Changing a minibinder against a Streptomyces RNase A-like domain

The target was an RNase A-like domain-containing protein from Streptomyces. Its site covered strand residues around V77, R126 and M140, with loops contributing K3, R4, W28, P33 and A73. All structures and binding effects were predicted in silico, and none was measured.

Target sequence: MDKRVGKTDEQLAQRLRDQQSGGPTAAWPHGKPMPGSSSSFSSYQRAEELTQHTLNKNQHAIDAWIKGPPQLADGAVEKFRSTAPPGETSGRSVFKQPVDPNDPMSGYKEGGADAKAYDVNGIETRLKYDSDRNPPFTVMTSMPYKP

Starting binder, a helical design of 94 residues: MKIYKKQLLKIHDVFYNEDNPDSKIDRKRFEKVLSKLSDETLKKLLEITGKLDEDEMENFIEVLMDFKKNGDGPVSDSPFLGKIRKILEEEKKE

Predicted structure:
């Protein structure tokens, strides 16, 4: 199931609230680090178009990444970014708001209070190296982001 | 220094927001855990990550940090956590 497609503004806000409500664990004594945002493309077709756009814009950087140095092992990851064509948006995104905007260590508002979704125009595509593929990667996930 | 440490550490950098102060603190803890492992162990762990989706990647980090702290922490339902535990236990026998 693709967490990055067809989400409503409330679903995006709820994802941030669910991650924020996770308490401390042995692995995360201060609580699990949370993404700064939650975002969604409007459709699967739009996600495919913008992911391909991002791969095309980063073709040379991707070639350099897969060729090295260093030699990559299967499972290595990298992210690549682009922006949508002029005048277009990539999707919607909801952002964390700190409890105290003047203190970055104050934590985040409970439940993403007053979460607001915004149109964004950036795309982030995450690749995973896989030597069994040609080219030797898969698209692990792709999402709108604010540049 | 170790080739596979950097590739594993990149997993944190890709999946967690580096502008989040808590993420920076957790990055230091993750790097410390990775620095204690041999390059052979780091390679085996990285090969396992090739089979993981986004949610399983989060569990991967939690397992590594819990194992170093607790040794025998609760086992997740993920089919890869048993493999990770075995690899880490083999490291201790060295």

This design was the first baseline. Each round changed the baseline, and a variant replaced it only if predicted to bind better.

Round 1. With Q7T+V14I applied, predicted binding was reduced. In binder helix 1, Q7 had hydrogen-bonded to the target backbone at Q71 and A73, whereas the shorter threonine kept only a contact with A76. I14 retained most of valine's contacts but lost target K79. The missing hydrogen bonds were a plausible cause, though neither change was isolated.

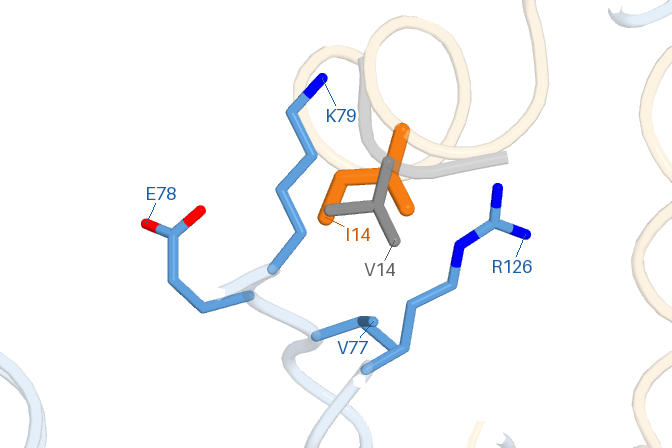
V14I beside target V77, E78, K79 and R126, with the old side chain gray, the new one orange and target residues blue. Only one of the repeated predictions is pictured each time, with dashes for its possible hydrogen bonds; only those that persist from model to model count as bonds in the text.

Round 2. When E58D+D66A was introduced, predicted binding held about steady. Binder E58, in helix 4, had no lasting target contact, and aspartate only grazed target K32. Loop position 66 brushed target A27 with either side chain. Both acids appeared peripheral.

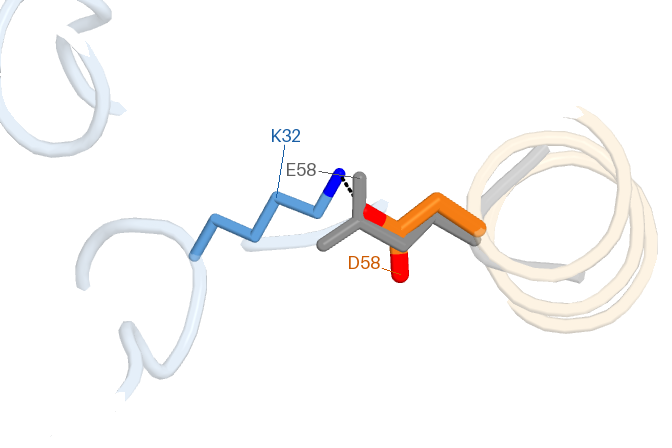
E58D with target K32.

Round 3. E18P+D26E was computed to be roughly equivalent to the baseline. Proline removed the salt bridge from binder loop residue E18 to target K79. In helix 2, E26 still lay against target W28 but no longer against P33. The salt bridge seemed dispensable, perhaps because water competes well for charges at an interface's edge.

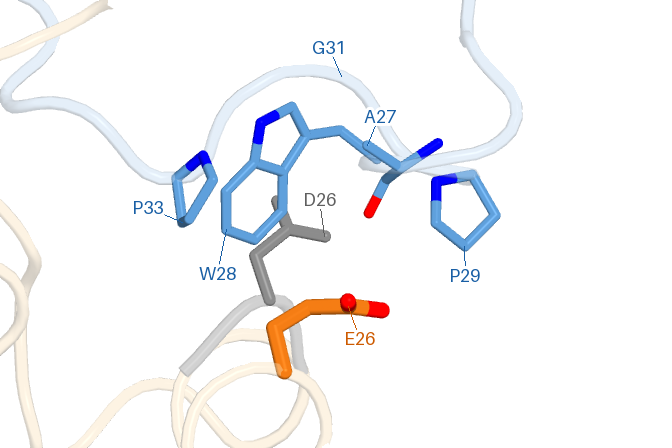
D26E with target A27, W28, P29 and P33.

Round 4. The V14R+F15D variant was predicted to bind far worse, and it could not be placed reliably on the target. In helix 1, binder V14 had nestled among target V77, E78, K79 and R126, while F15 rested against M140. Putting charges into these close nonpolar contacts was probably costly, and either change could have been responsible.

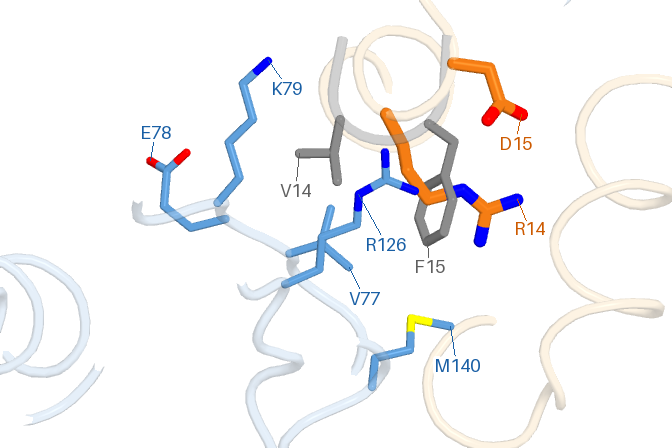
V14R+F15D laid onto the earlier design's pose, with target V77, E78, K79, R126 and M140.

Round 5. For K51L+E54R+M65R, predicted affinity fell sharply, again leaving no dependable model of the complex. Binder K51 had only skimmed target K128, but in helix 4, E54 had formed salt bridges with target R4 and R126, and M65 had leaned on W28. Arginine at 54 would face like charges, making repulsion a likely contributor.

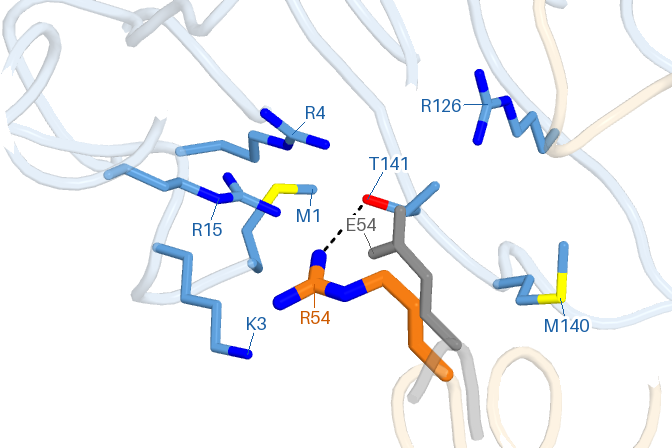
E54R with target K3, R4, R15, R126 and T141.

Round 6. All told, the L46S+E47K variant was predicted to bind more strongly. In helix 3, serine gave up leucine's contact with target A73 and only grazed D74, while K47 made no steady contact. Binder Q7 now lay against A73 instead of L72. Removing an acid near target D74 may have helped, but the contacts did not clearly explain the gain. Both changes were carried into the new baseline.

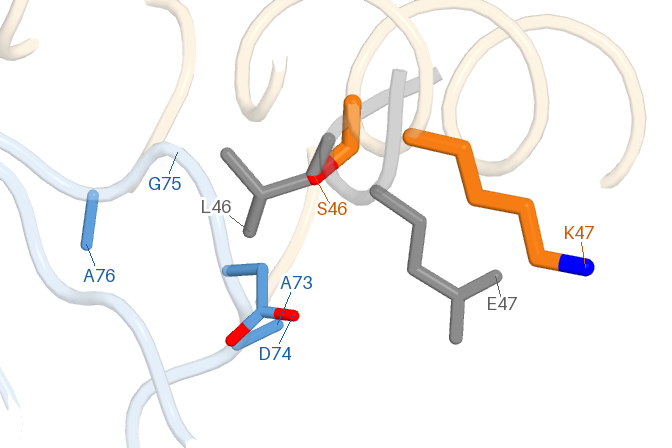
L46S+E47K with target A73, D74, G75 and A76.

Round 7. With D22S+E62D applied, predicted binding was essentially maintained. Binder loop residue 22 still touched target H30 but lost its hydrogen bond there and its contact with M105. In helix 4, the shorter D62 stayed beside target K32 without the salt bridge or the contact with W28. Neither polar interaction seemed essential.

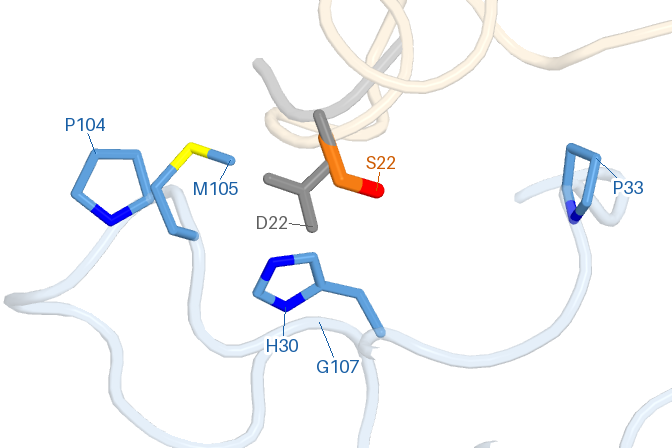
D22S with target H30, P33, P104 and M105.

Round 8. When I11M+E18D+G50Q was introduced, predicted binding declined. M11 in helix 1 met target V77 as isoleucine had, while D18 lost the salt bridges that E18 made with target K79 and R81 in this baseline. Q50 in helix 3 kept the backbone hydrogen bond to target K128 and added contact with D74. Since proline at 18 had been tolerated, a poorer fit at 11 or 50 seemed likelier, though the contacts showed no clear cause.

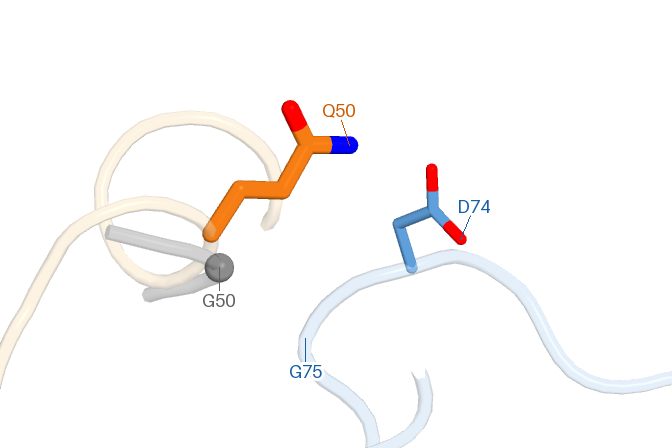
G50Q with target D74 and G75.

Round 9. D13E+E18L came out about level with the baseline in predicted binding. In helix 1, position 13 lost its backbone hydrogen bond to target K79, and L18 gave up the salt bridges to K79 and R81. This strengthened the inference that the binder did not need an acid at 18.

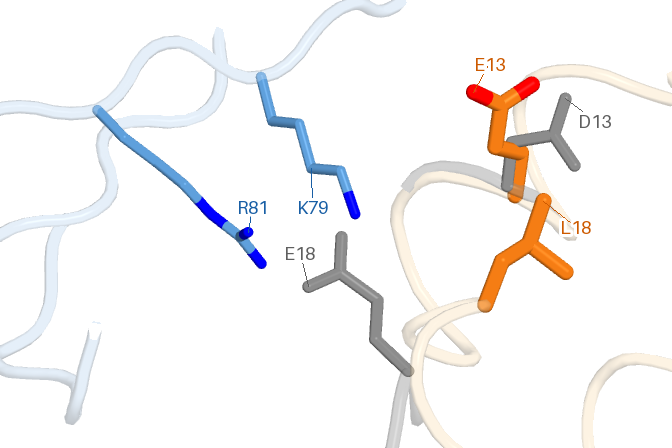
E18L+D13E with target K79 and R81.

Round 10. The Q7I+Y16A+E54I variant was predicted to bind much more weakly. Binder I7 still touched target A73 and A76 but could not form a side-chain hydrogen bond. Loop residue 16 had only marginal contacts before and after. I54 stayed against target T141 but lost the hydrogen bond to it, along with salt bridges to K3, R4 and R126. Nonpolar contact apparently could not replace the polar interactions at 7 and 54, though their shares were unresolved.

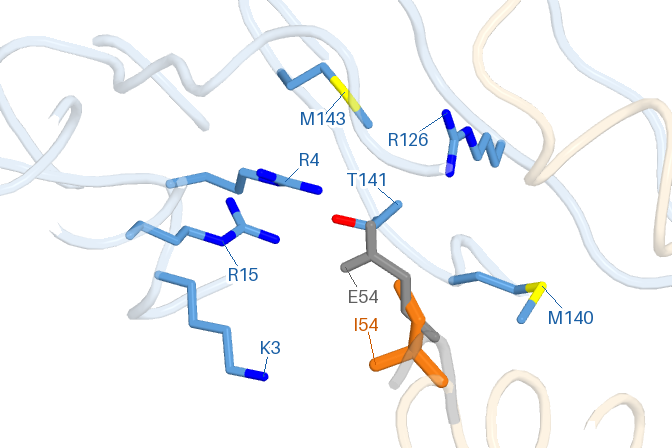
E54I with target K3, R4, R126, M140 and T141.

Round 11. For E54L+E62Y, predicted affinity dropped steeply, and the binder's position became uncertain. Leucine removed the acid facing the target's basic cluster, and tyrosine replaced the glutamate beside target W28 and K32. The tolerance of D62 and the other results at 54 pointed toward E54L, although the bulk of tyrosine could also have hurt.

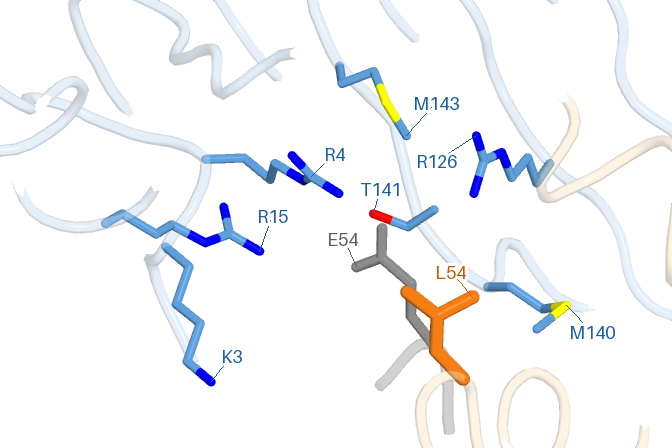
E54L with target K3, R4, R126, M140 and T141.

Round 12. Overall, the Y4A+I25L+E62N variant bound about as well as the baseline in the prediction. Binder A4 in helix 1 lost a faint contact with target A73, and L25 in helix 2 no longer reached M105. N62 merely brushed target W28 and K32. The charge at 62 thus appeared optional, further implicating E54L in the previous round.

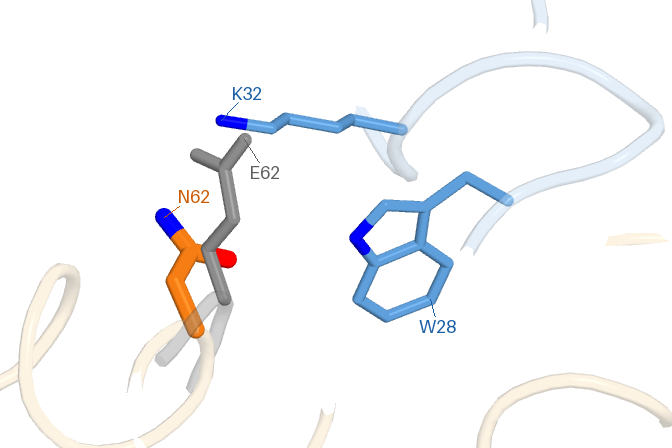
E62N with target W28 and K32.

Round 13. With I11L+D13I+F15D applied, predicted binding was greatly reduced, and no trustworthy arrangement of the complex emerged. Binder I11 had touched target V77, the backbone of D13 had bonded to K79, and F15 had covered M34 and M140. F15D was shared with round 4, suggesting that a carboxylate suited this methionine surface poorly, but it was never tested alone.

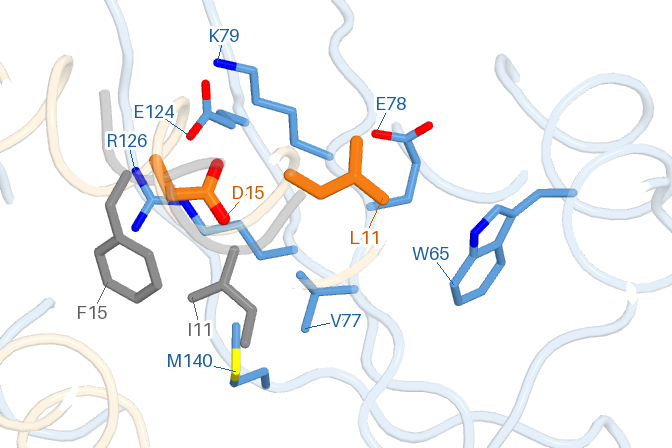
F15D+I11L laid onto the earlier design's pose, with target V77, K79, R126 and M140.

Round 14. When Y16M+N20E+D26Y was introduced, predicted binding improved. Binder Y16 had hardly reached the target, whereas the flexible methionine settled against W28, P33 and M34. Loop residue 20 exchanged its hydrogen bond with target Y108 for contact with P33. Y26 lost aspartate's hydrogen bond to W28 but set an aromatic side chain against W28 and P33. Better coverage of this nonpolar patch was a reasonable explanation, with no single change proven responsible. All three joined the baseline.

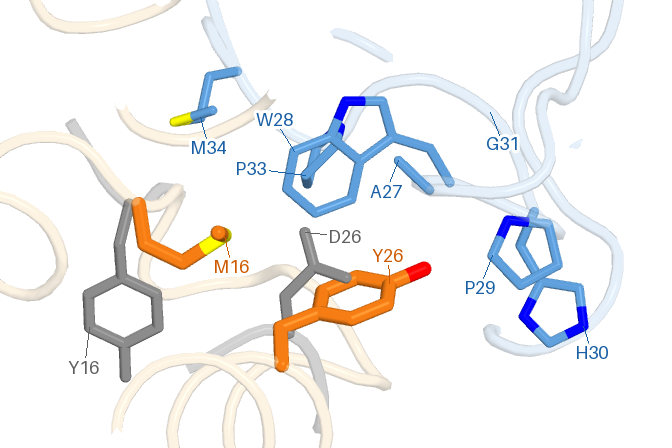
D26Y+Y16M with target W28, P29, H30, P33 and M34.

Round 15. Q7T+N17E was computed to be far weaker than the baseline. Binder T7 again touched only target A76, losing the hydrogen bond to the A73 backbone. In the binder loop, E17 made a looser contact with target G36 than asparagine had. Every variant lacking Q7 had fared worse, which suggested that glutamine's reach and amide mattered, although other changes always accompanied it.

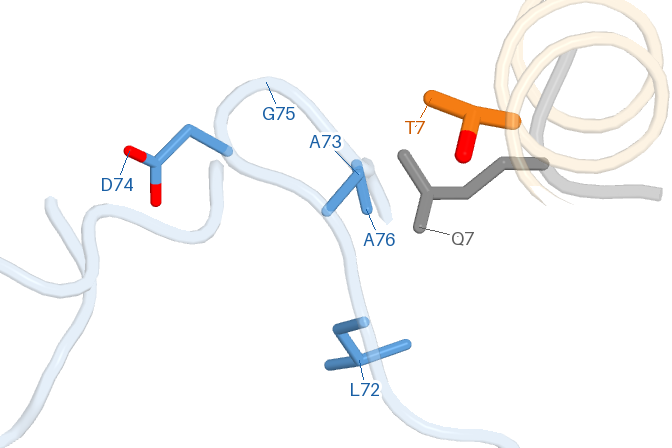
Q7T with target L72, A73, D74 and A76.

Round 16. The V14T+D55S variant was predicted to bind about the same. Threonine, close to valine in shape, stayed against target V77 and R126, traded E78 for K79, and made a backbone hydrogen bond to R126. In helix 4, S55 lost the salt bridge to target K3. Position 14 evidently tolerated a small polar group, and the acid at 55 seemed expendable.

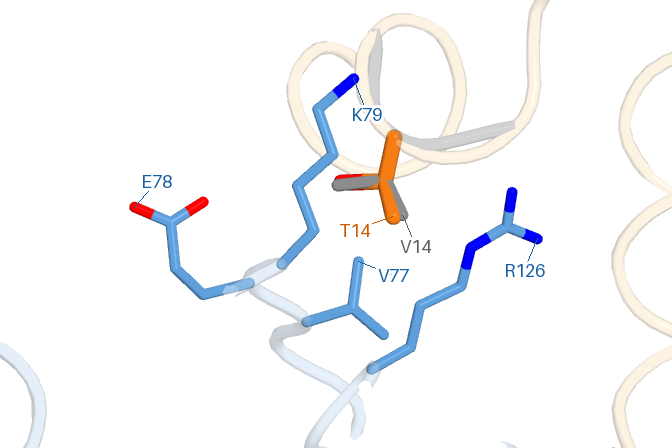
V14T with target V77, E78, K79 and R126.

The best design was the round 14 baseline, carrying Y16M+N20E+D26Y+L46S+E47K. It was predicted to bind far better than the start, with a confidently modelled interface.

Final binder sequence: MKIYKKQLLKIHDVFMNEDEPDSKIYRKRFEKVLSKLSDETLKKLSKITGKLDEDEMENFIEVLMDFKKNGDGPVSDSPFLGKIRKILEEEKKE

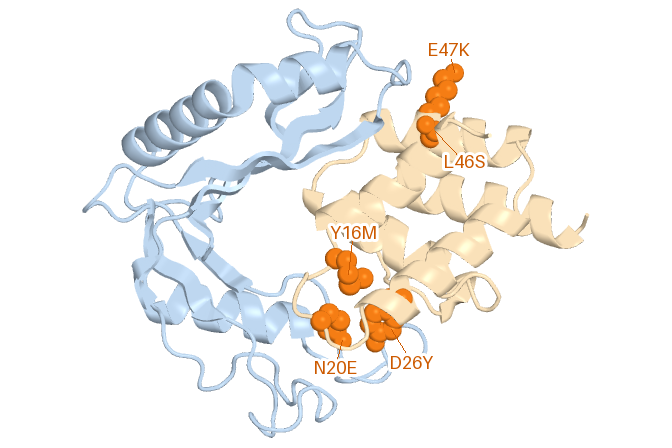
The final complex, with the target pale blue, the binder pale orange and side chains differing from the start as orange spheres.

Although changes always came in groups, the predictions favored a consistent set of binder features: glutamate at 54 facing target K3, R4 and R126, and glutamine at 7 reaching the A73 backbone. Along the target's strands they favored isoleucine at 11, compact valine or threonine at 14, and phenylalanine at 15 against M140. The target patch of W28, P33 and M34 appeared to suit methionine at 16 and tyrosine at 26, gained together with E20, while S46 with K47 was preferred near target D74. The salt bridges from binder positions 18, 55 and 62 looked optional. The changes to avoid were nonpolar or basic residues at 54, threonine or isoleucine at 7, and charged residues at 14 and 15.